# Changes to a minibinder against 3-dehydroquinate dehydratase

The target is 3-dehydroquinate dehydratase: MPRSLANAPIMILNGPNLNLLGQRQPEIYGSDTLADVEALCVKAAAAHGGTVDFRQSNHEGELVDWIHEARLNHCGIVINPAAYSHTSVAILDALNTCDGLPVVEVHISNIHQREPFRHHSYVSQRADGVVAGCGVQGYVFGVERIAALAGAGSARA

The starting minibinder is: SSDEEELAKLLNKVFKEYAPDKTVIIIGNNPDPKSPDYEAAIRFSDGTTYYIKKDKDGKFKLIKE

Co-folded model of the target and the binder:
Amino acid sequence: MPRSLANAPIMILNGPNLNLLGQRQPEIYGSDTLADVEALCVKAAAAHGGTVDFRQSNHEGELVDWIHEARLNHCGIVINPAAYSHTSVAILDALNTCDGLPVVEVHISNIHQREPFRHHSYVSQRADGVVAGCGVQGYVFGVERIAALAGAGSARA
Amino acid sequence: SSDEEELAKLLNKVFKEYAPDKTVIIIGNNPDPKSPDYEAAIRFSDGTTYYIKKDKDGKFKLIKE
């Protein structure tokens, strides 16, 4: 059977330093913790009868390995790559192996209003959607986009 | 909370109209907690645009441009 929310979780990936969400720069990222974000994602997926697989790593290679896992076992990826958005061809290339898998990129802040080096994201070159500047609610929007795309006969052209 | 559930249902309906061959970009004024009133704009690759706004009662609405 093709993978959908009914039979496979959404992989939700969080890049470096997001384990400190809620503890630093609340004027930029707000006060919600990564555990709060996970709870929002669980609730959003459950509304569609689905589940999430929610992970964080500071290590680029671990994020790559988890993308490979999602390639085989998950119905879509919501990814906040954090700093690796702007530097990681490795993450872009890993996402490019996921033919037909929906991918949504999330940034808590509006990266286009920040330093020039944040204005470009490698991940956006593959992502089926980008959500920036919506705070932690952006993850929920990502889950909603995956839910709309999953199970749709979803080989990408 | 019921308003948030209604927004999620409306977003899901809109997103189902735009198959995988349409990318979506959502840009908001958050996460700066001090940012004023503007909630977000949703733009699809065909140029279709919606706005997420709160009405005077604090309920989220999705308004098509």

All structures and binding outcomes here are computed predictions, and none has been measured experimentally.

## Thr23Tyr and Gly28Lys

With Thr23Tyr and Gly28Lys, predicted affinity decreases sharply, so the starting design remains the reference, the best so far. Binder loop residue Thr23 only grazes target Ala127 and Asp128, while Gly28, on the first strand, hydrogen-bonds backbone to backbone with target Ala132. The variant cannot be placed reliably. Lysine may crowd the strand pairing, though either change could be responsible.

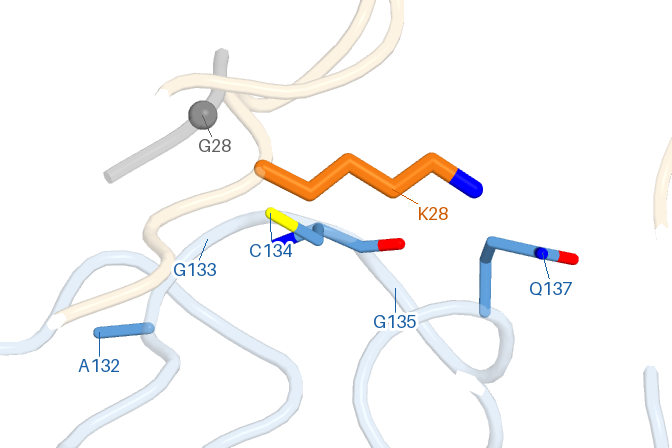
Gly28Lys is overlaid on the earlier pose near target Ala132, Gly133 and Cys134, with the old residue gray, the new orange and the target blue. In every panel, a dashed line is a polar contact in that particular model; a bond that most other predictions lack is treated as absent in the text.

## Pro33Phe

Pro33Phe is predicted to boost binding greatly, and this variant becomes the reference. Neither residue makes a persistent target contact from this binder loop, so the contacts do not explain the gain. Removing proline's backbone constraint may let the loop settle differently.

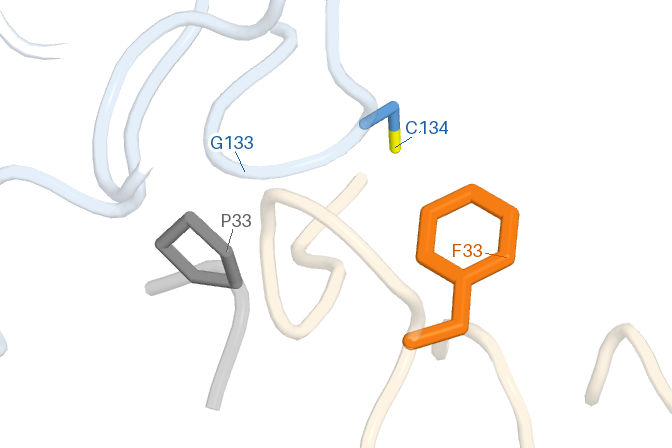
Pro33Phe is shown near target Gly133 and Cys134, with the old binder overlaid on the new pose.

## Glu5Pro, Phe15Tyr and Ile27Leu

Combining Glu5Pro, Phe15Tyr and Ile27Leu sends computed binding far down. On the reference's first helix, Glu5 forms a salt bridge with target Lys43 and Phe15 rests against target Glu144 and Arg145; strand residue Ile27 makes only glancing contact. The variant has no dependable pose. Proline removes the charge and may distort the helix, but its effect is not isolated.

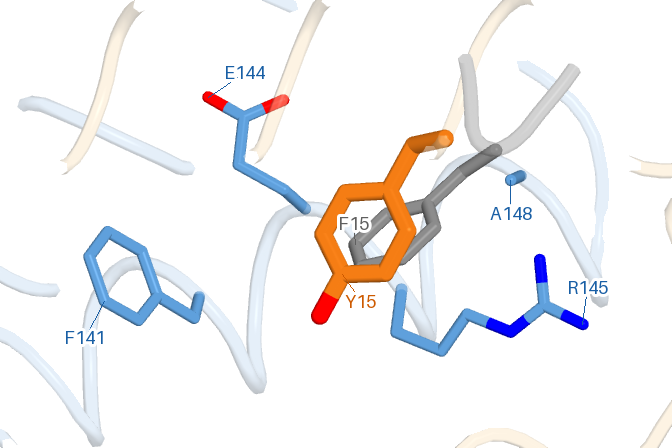
Phe15Tyr is shown with target Phe141, Glu144, Arg145 and Ala148.

## Leu7Trp and Ala8Lys

The Leu7Trp and Ala8Lys variant is predicted to bind much worse. On the binder helix, Trp7 still meets target Phe141, but Lys8 loses alanine's contact with target Glu144. The binder shifts, bringing its Ile25 against target Val130 while breaking Glu5's salt bridge to target Lys43 and Asn12's hydrogen bond to target Glu144. The added bulk probably unseats the helix.

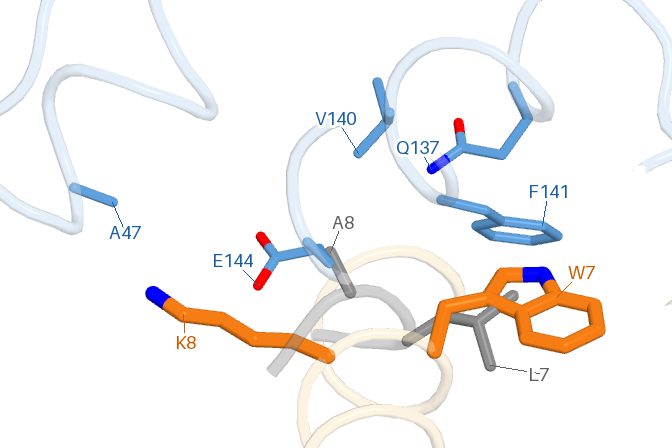
Leu7Trp and Ala8Lys appear beside target Gln137, Val140, Phe141 and Glu144.

## Gly28Ala

Gly28Ala alone is predicted to diminish binding severely. In the reference, the Gly28 backbone hydrogen-bonds to target Asn110 and Ala132; with alanine, the binder's placement becomes uncertain. Since only a methyl group is added, this strand position probably has little room or favors a backbone shape that glycine adopts most easily.

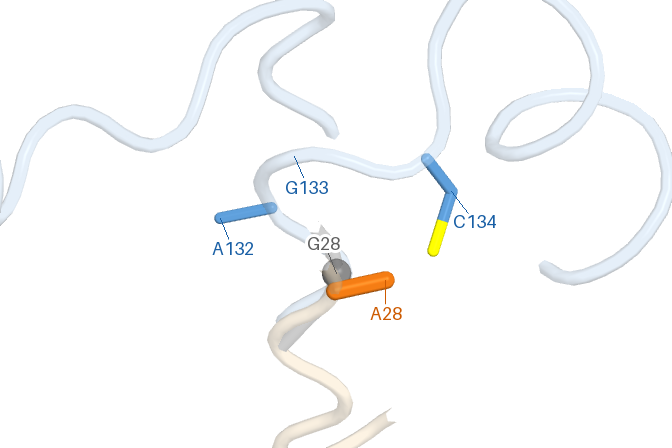
Gly28Ala is shown with target Ala132, Gly133 and Cys134.

## Phe15Asn

With Phe15Asn, computed binding goes down steeply. The binder's Phe15 ring lies against target Glu144 and Arg145, whose side chains offer nonpolar stems beneath their charged tips. A short, polar asparagine presumably cannot cover that surface, and no convincing complex emerges.

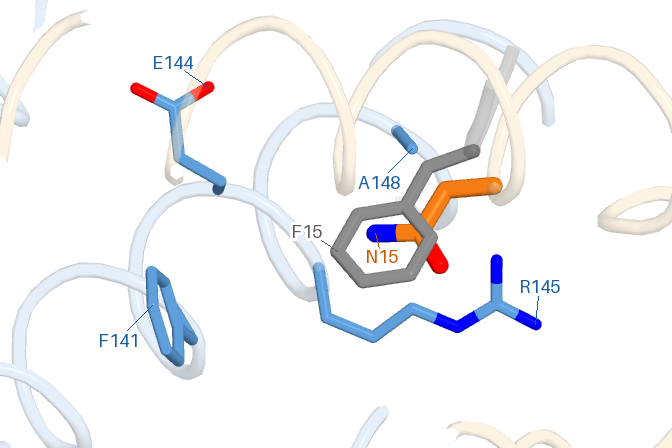
Phe15Asn appears beside target Phe141, Glu144, Arg145 and Ala148.

## Pro20Phe and Gly28Ile

Pro20Phe with Gly28Ile is predicted to bind far worse. Binder loop residue Pro20 has no lasting target contact, whereas the Gly28 backbone bonds to target Asn110 and Ala132. The variant's pose is unreliable. Given the alanine result, branched isoleucine is the likelier cause, although Phe20 may contribute.

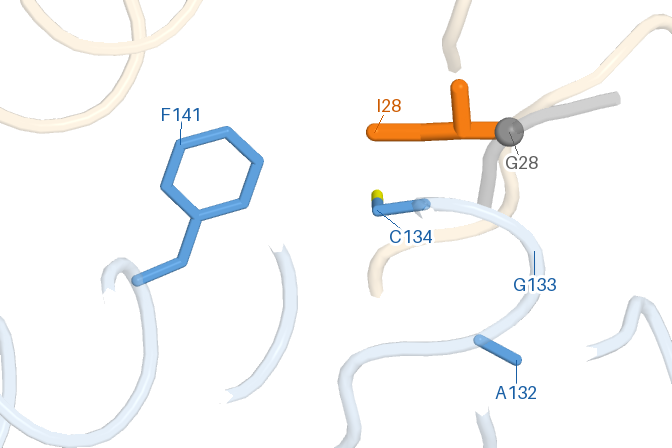
Gly28Ile is shown with target Ala132, Gly133, Cys134 and Phe141.

## Pro20Leu and Val24Trp

After Pro20Leu and Val24Trp, predicted affinity decreases greatly. Binder Pro20 holds no stable contact, but Val24 pairs its backbone with target Asp128 and Val130 and leans on target Arg145. The variant finds no trustworthy placement. Tryptophan may be too large for this end of the strand, though the loop change could also matter.

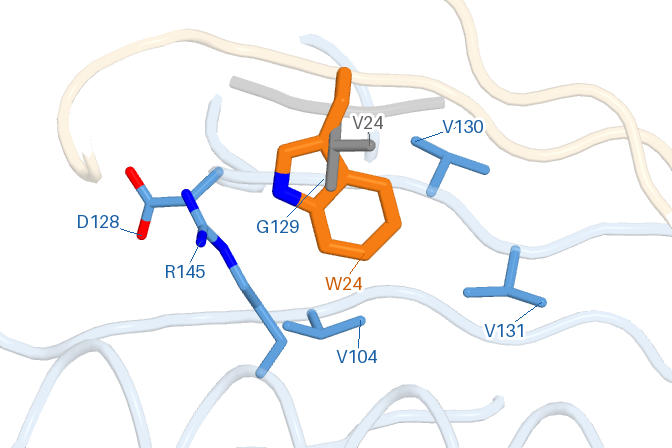
Val24Trp appears among target Val104, Asp128, Val130 and Arg145.

## Lys22Gln and Thr23Lys

With Lys22Gln and Thr23Lys, predicted affinity increases, and both changes join Phe33 in the reference. Binder residue 22 keeps its backbone hydrogen bond to target Arg145. Where Thr23 rests against target Asp128, Lys23 instead hydrogen-bonds to the backbone of target Ser124 and Ala127. Lysine's reach and its amino group suit backbone carbonyls, a plausible source of the gain, but Gln22 may share the credit.

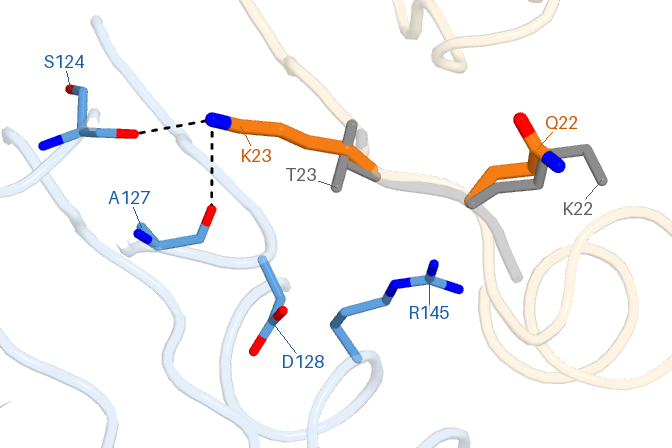
Thr23Lys and Lys22Gln are shown with target Ser124, Ala127, Asp128 and Arg145.

## Ile27Phe and Gly28Asn

Ile27Phe and Gly28Asn together are predicted to diminish binding strongly. Binder Phe27 settles against target His112, which isoleucine only brushes. Asn28 keeps the pairing with target Ala132 and adds hydrogen bonds to target Asn110 and Gly133. However, binder Asn12 and Phe33 leave target His48 and Gln137 respectively, and binder Tyr38 loses its hydrogen bond to the target Cys134 backbone. The local gains seem to cost fit elsewhere.

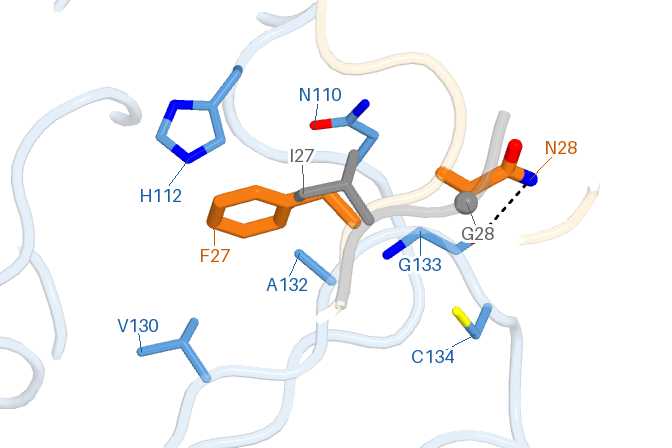
Gly28Asn and Ile27Phe appear beside target Asn110, His112, Ala132 and Gly133.

## Pro20Gln, Gln22Glu and Ile52Leu

For Pro20Gln, Gln22Glu and Ile52Leu, computed binding goes down a long way. Binder residue 20 still only skims the target, and Glu22 retains the backbone bond to target Arg145. On the binder's third strand, Leu52 largely gives up isoleucine's packing against target Phe141, and Tyr38's bond to target Cys134 disappears. These losses may explain the result, but no single change can be blamed.

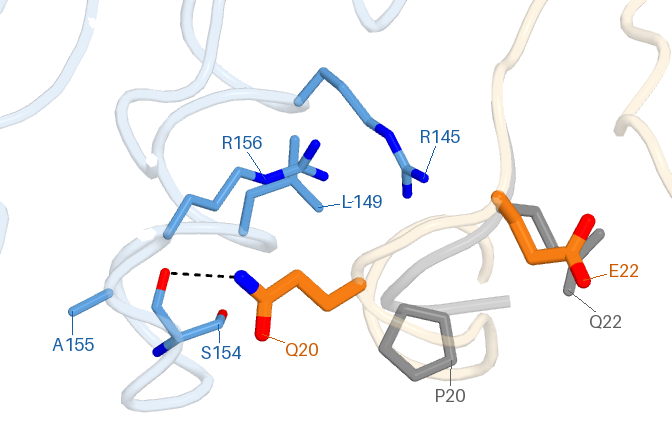
Pro20Gln and Gln22Glu are shown near target Arg145, Leu149 and Ser154, with the old binder overlaid on the new pose.

## Lys16Leu and Ile26Leu

The variant carrying Lys16Leu and Ile26Leu is predicted to bind much worse. Binder Leu16 still touches target Ala148. Leu26 preserves the strand pairing and the packing against target Val131 and Phe141, and also reaches target Cys134. Binder Glu4 gains contact with target Gln137, but Tyr38 loses its bond to target Cys134. Such modest rearrangements do not readily explain so large a drop.

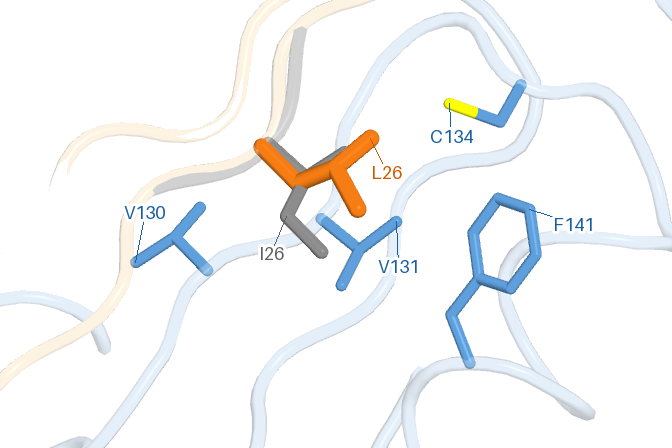
Ile26Leu appears with target Val130, Val131, Cys134 and Phe141.

## Lys23Asn, Gly28Val and Phe33Pro

With Lys23Asn, Gly28Val and Phe33Pro, predicted affinity decreases drastically. In the reference, Lys23 bonds to target Ser124 and Ala127, Gly28 pairs with target Ala132, and Phe33 now lies against target Gln137. The variant cannot be positioned with confidence. Each change is suspect, since together they shorten residue 23, replace the sensitive glycine and reverse an earlier gain.

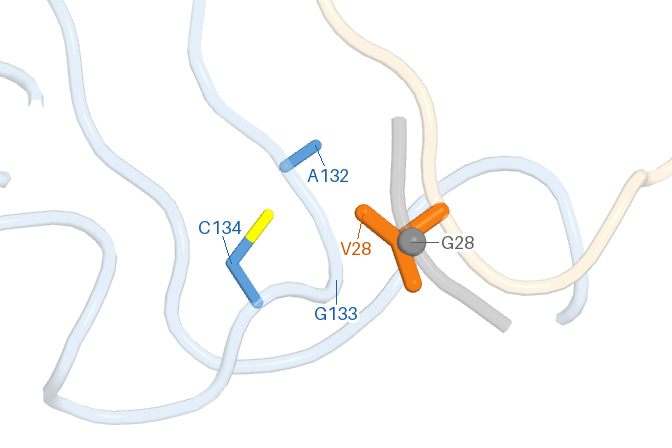
Gly28Val is shown with target Ala132, Gly133 and Cys134.

## Phe15Tyr and Ile26Met

Phe15Tyr plus Ile26Met is predicted to diminish binding greatly. Binder Phe15 covers target Glu144 and Arg145, while Ile26 pairs with target Val130 and Ala132 and nestles against target Val131 and Phe141. No reliable complex results. Flexible methionine may support the strand less well than β-branched isoleucine, but tyrosine's share is not separated here.

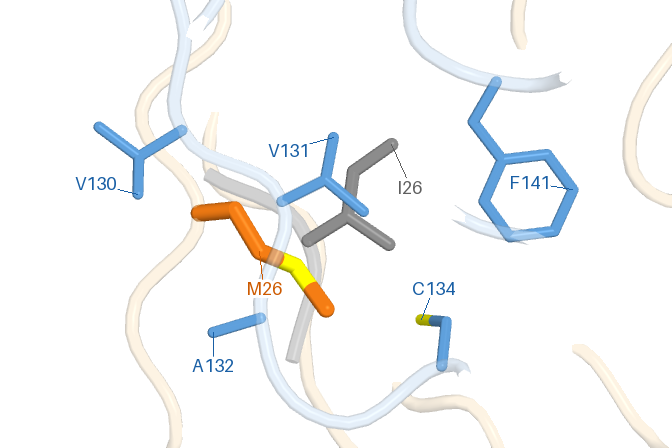
Ile26Met appears among target Val130, Val131, Ala132 and Phe141.

## Lys16Phe

On making Lys16Phe, computed binding goes down sharply. Lysine on the binder helix touches target Ala148, and phenylalanine extends that contact to target His48 and Ala147. Meanwhile binder Tyr38 loses its bond to target Cys134, and binder Ile52 comes off target Phe141. Accommodating the ring apparently disturbs more valuable contacts.

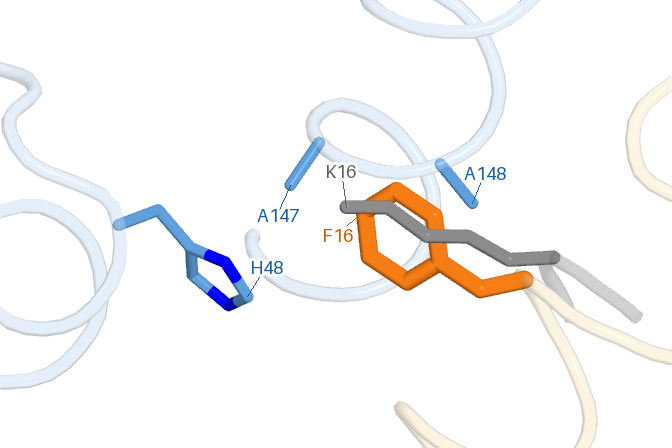
Lys16Phe is shown with target His48, Ala147 and Ala148.

## Leu11Met, Ala40Leu and Thr49Ile

The Leu11Met, Ala40Leu and Thr49Ile variant is predicted to bind better and becomes the reference. On the binder's second strand, Ala40 scarcely reaches target Cys134, whereas Leu40 packs against both it and target Phe141. Binder Met11 keeps leucine's contact with that ring, and residue 49 has no consistent target contact either way. Binder Leu7 gains target Gln137, while Asn12 and Ile52 lose target His48 and Phe141 respectively. Leu40 plausibly fills a hydrophobic gap, though it is not tested alone.

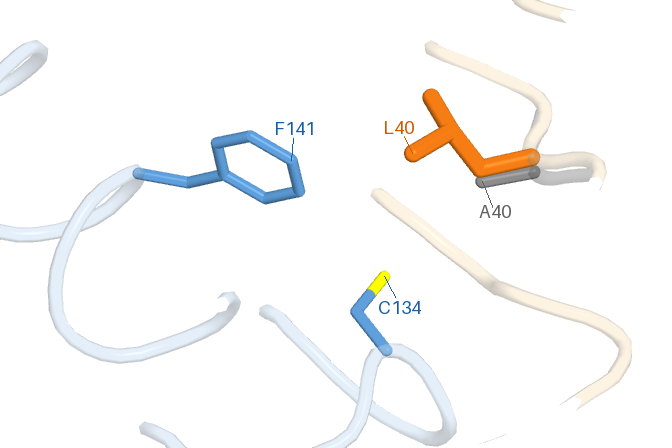
Ala40Leu appears beside target Cys134 and Phe141.

## Phe15Tyr

With Phe15Tyr alone, predicted affinity decreases. Binder Tyr15 keeps the packing against target Glu144 and Arg145, adds target Ala148 and hydrogen-bonds to the target Phe141 backbone. Yet binder Leu7 leaves target Gln137, and Asn12 loses its bond to target Glu144. Making room for the hydroxyl may nudge the helix.

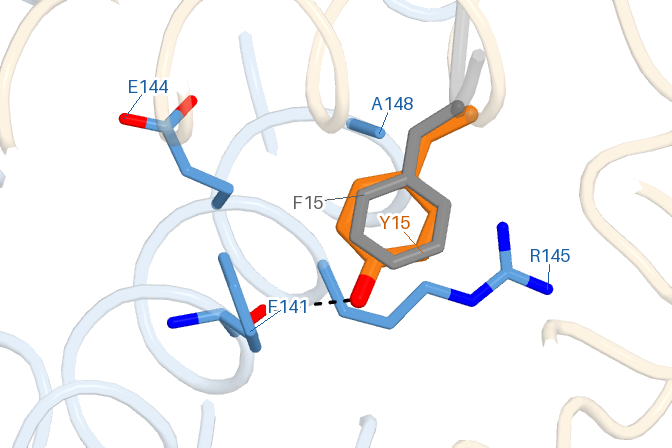
Phe15Tyr is drawn among target Phe141, Glu144, Arg145 and Ala148.

## Lys23Asp

Lys23Asp is predicted to diminish binding, so the reference stands. The binder's aspartate cannot donate lysine's hydrogen bonds to target Ser124 and Ala127, and it places a negative charge near target Asp128, where repulsion is likely. Binder Phe33 also loses contact with target Gln137.

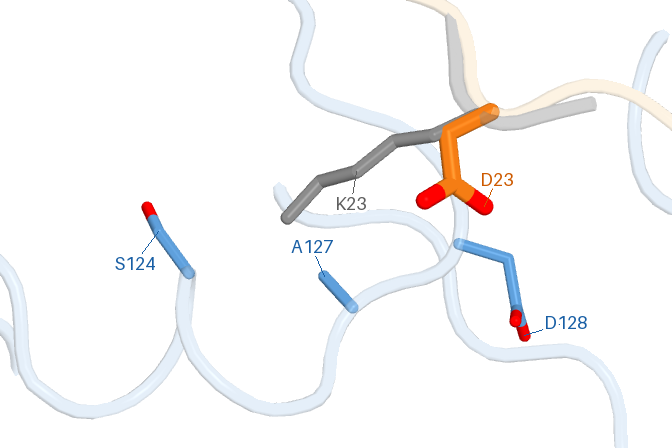
Lys23Asp is shown with target Ser124, Ala127 and Asp128.

## The resulting design

The best design carries Leu11Met, Lys22Gln, Thr23Lys, Pro33Phe, Ala40Leu and Thr49Ile. It is predicted to bind far better than the start, with a confidently modelled interface.

Its sequence is: SSDEEELAKLMNKVFKEYAPDQKVIIIGNNPDFKSPDYELAIRFSDGTIYYIKKDKDGKFKLIKE

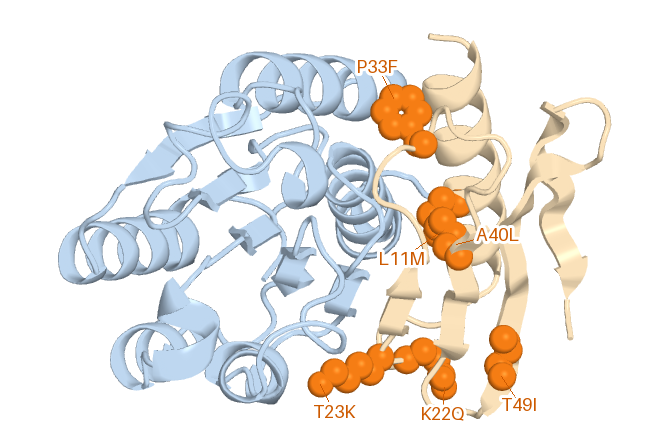
The whole final complex shows the target in pale blue, the binder in pale orange and the changed side chains as orange spheres.

## What this target wants from a binder

The predictions favor a binder strand whose Val24, Ile26 and Gly28 pair with the backbone of target Asp128, Val130 and Ala132. They prefer β-branched hydrophobic residues at 24 and 26, although replacements there always come with other changes. Glycine at 28 is better established, since even alanine greatly lowers predicted affinity.

Beside the strand, they favor hydrophobic cover for target Phe141 from binder Leu7, Met11 and Leu40, with Leu40 and Tyr38 meeting target Cys134. The preferred binder helix has a small Ala8, an unsubstituted Phe15 ring against target Glu144 and Arg145, an acidic Glu5 facing target Lys43 and Asn12 bonding to target Glu144. In the binder loops, Lys23 supplies a positively charged donor near target Asp128, and phenylalanine outperforms proline at 33 for reasons that remain unclear.

The predictions argue against a side chain at binder position 28, negative charge at 23, polar replacements at 15 and extra bulk along the helix face. New local contacts often come with losses elsewhere, so the favored changes are those that preserve the strand pairing, the seating of the helix and binder Tyr38's hydrogen bond to target Cys134.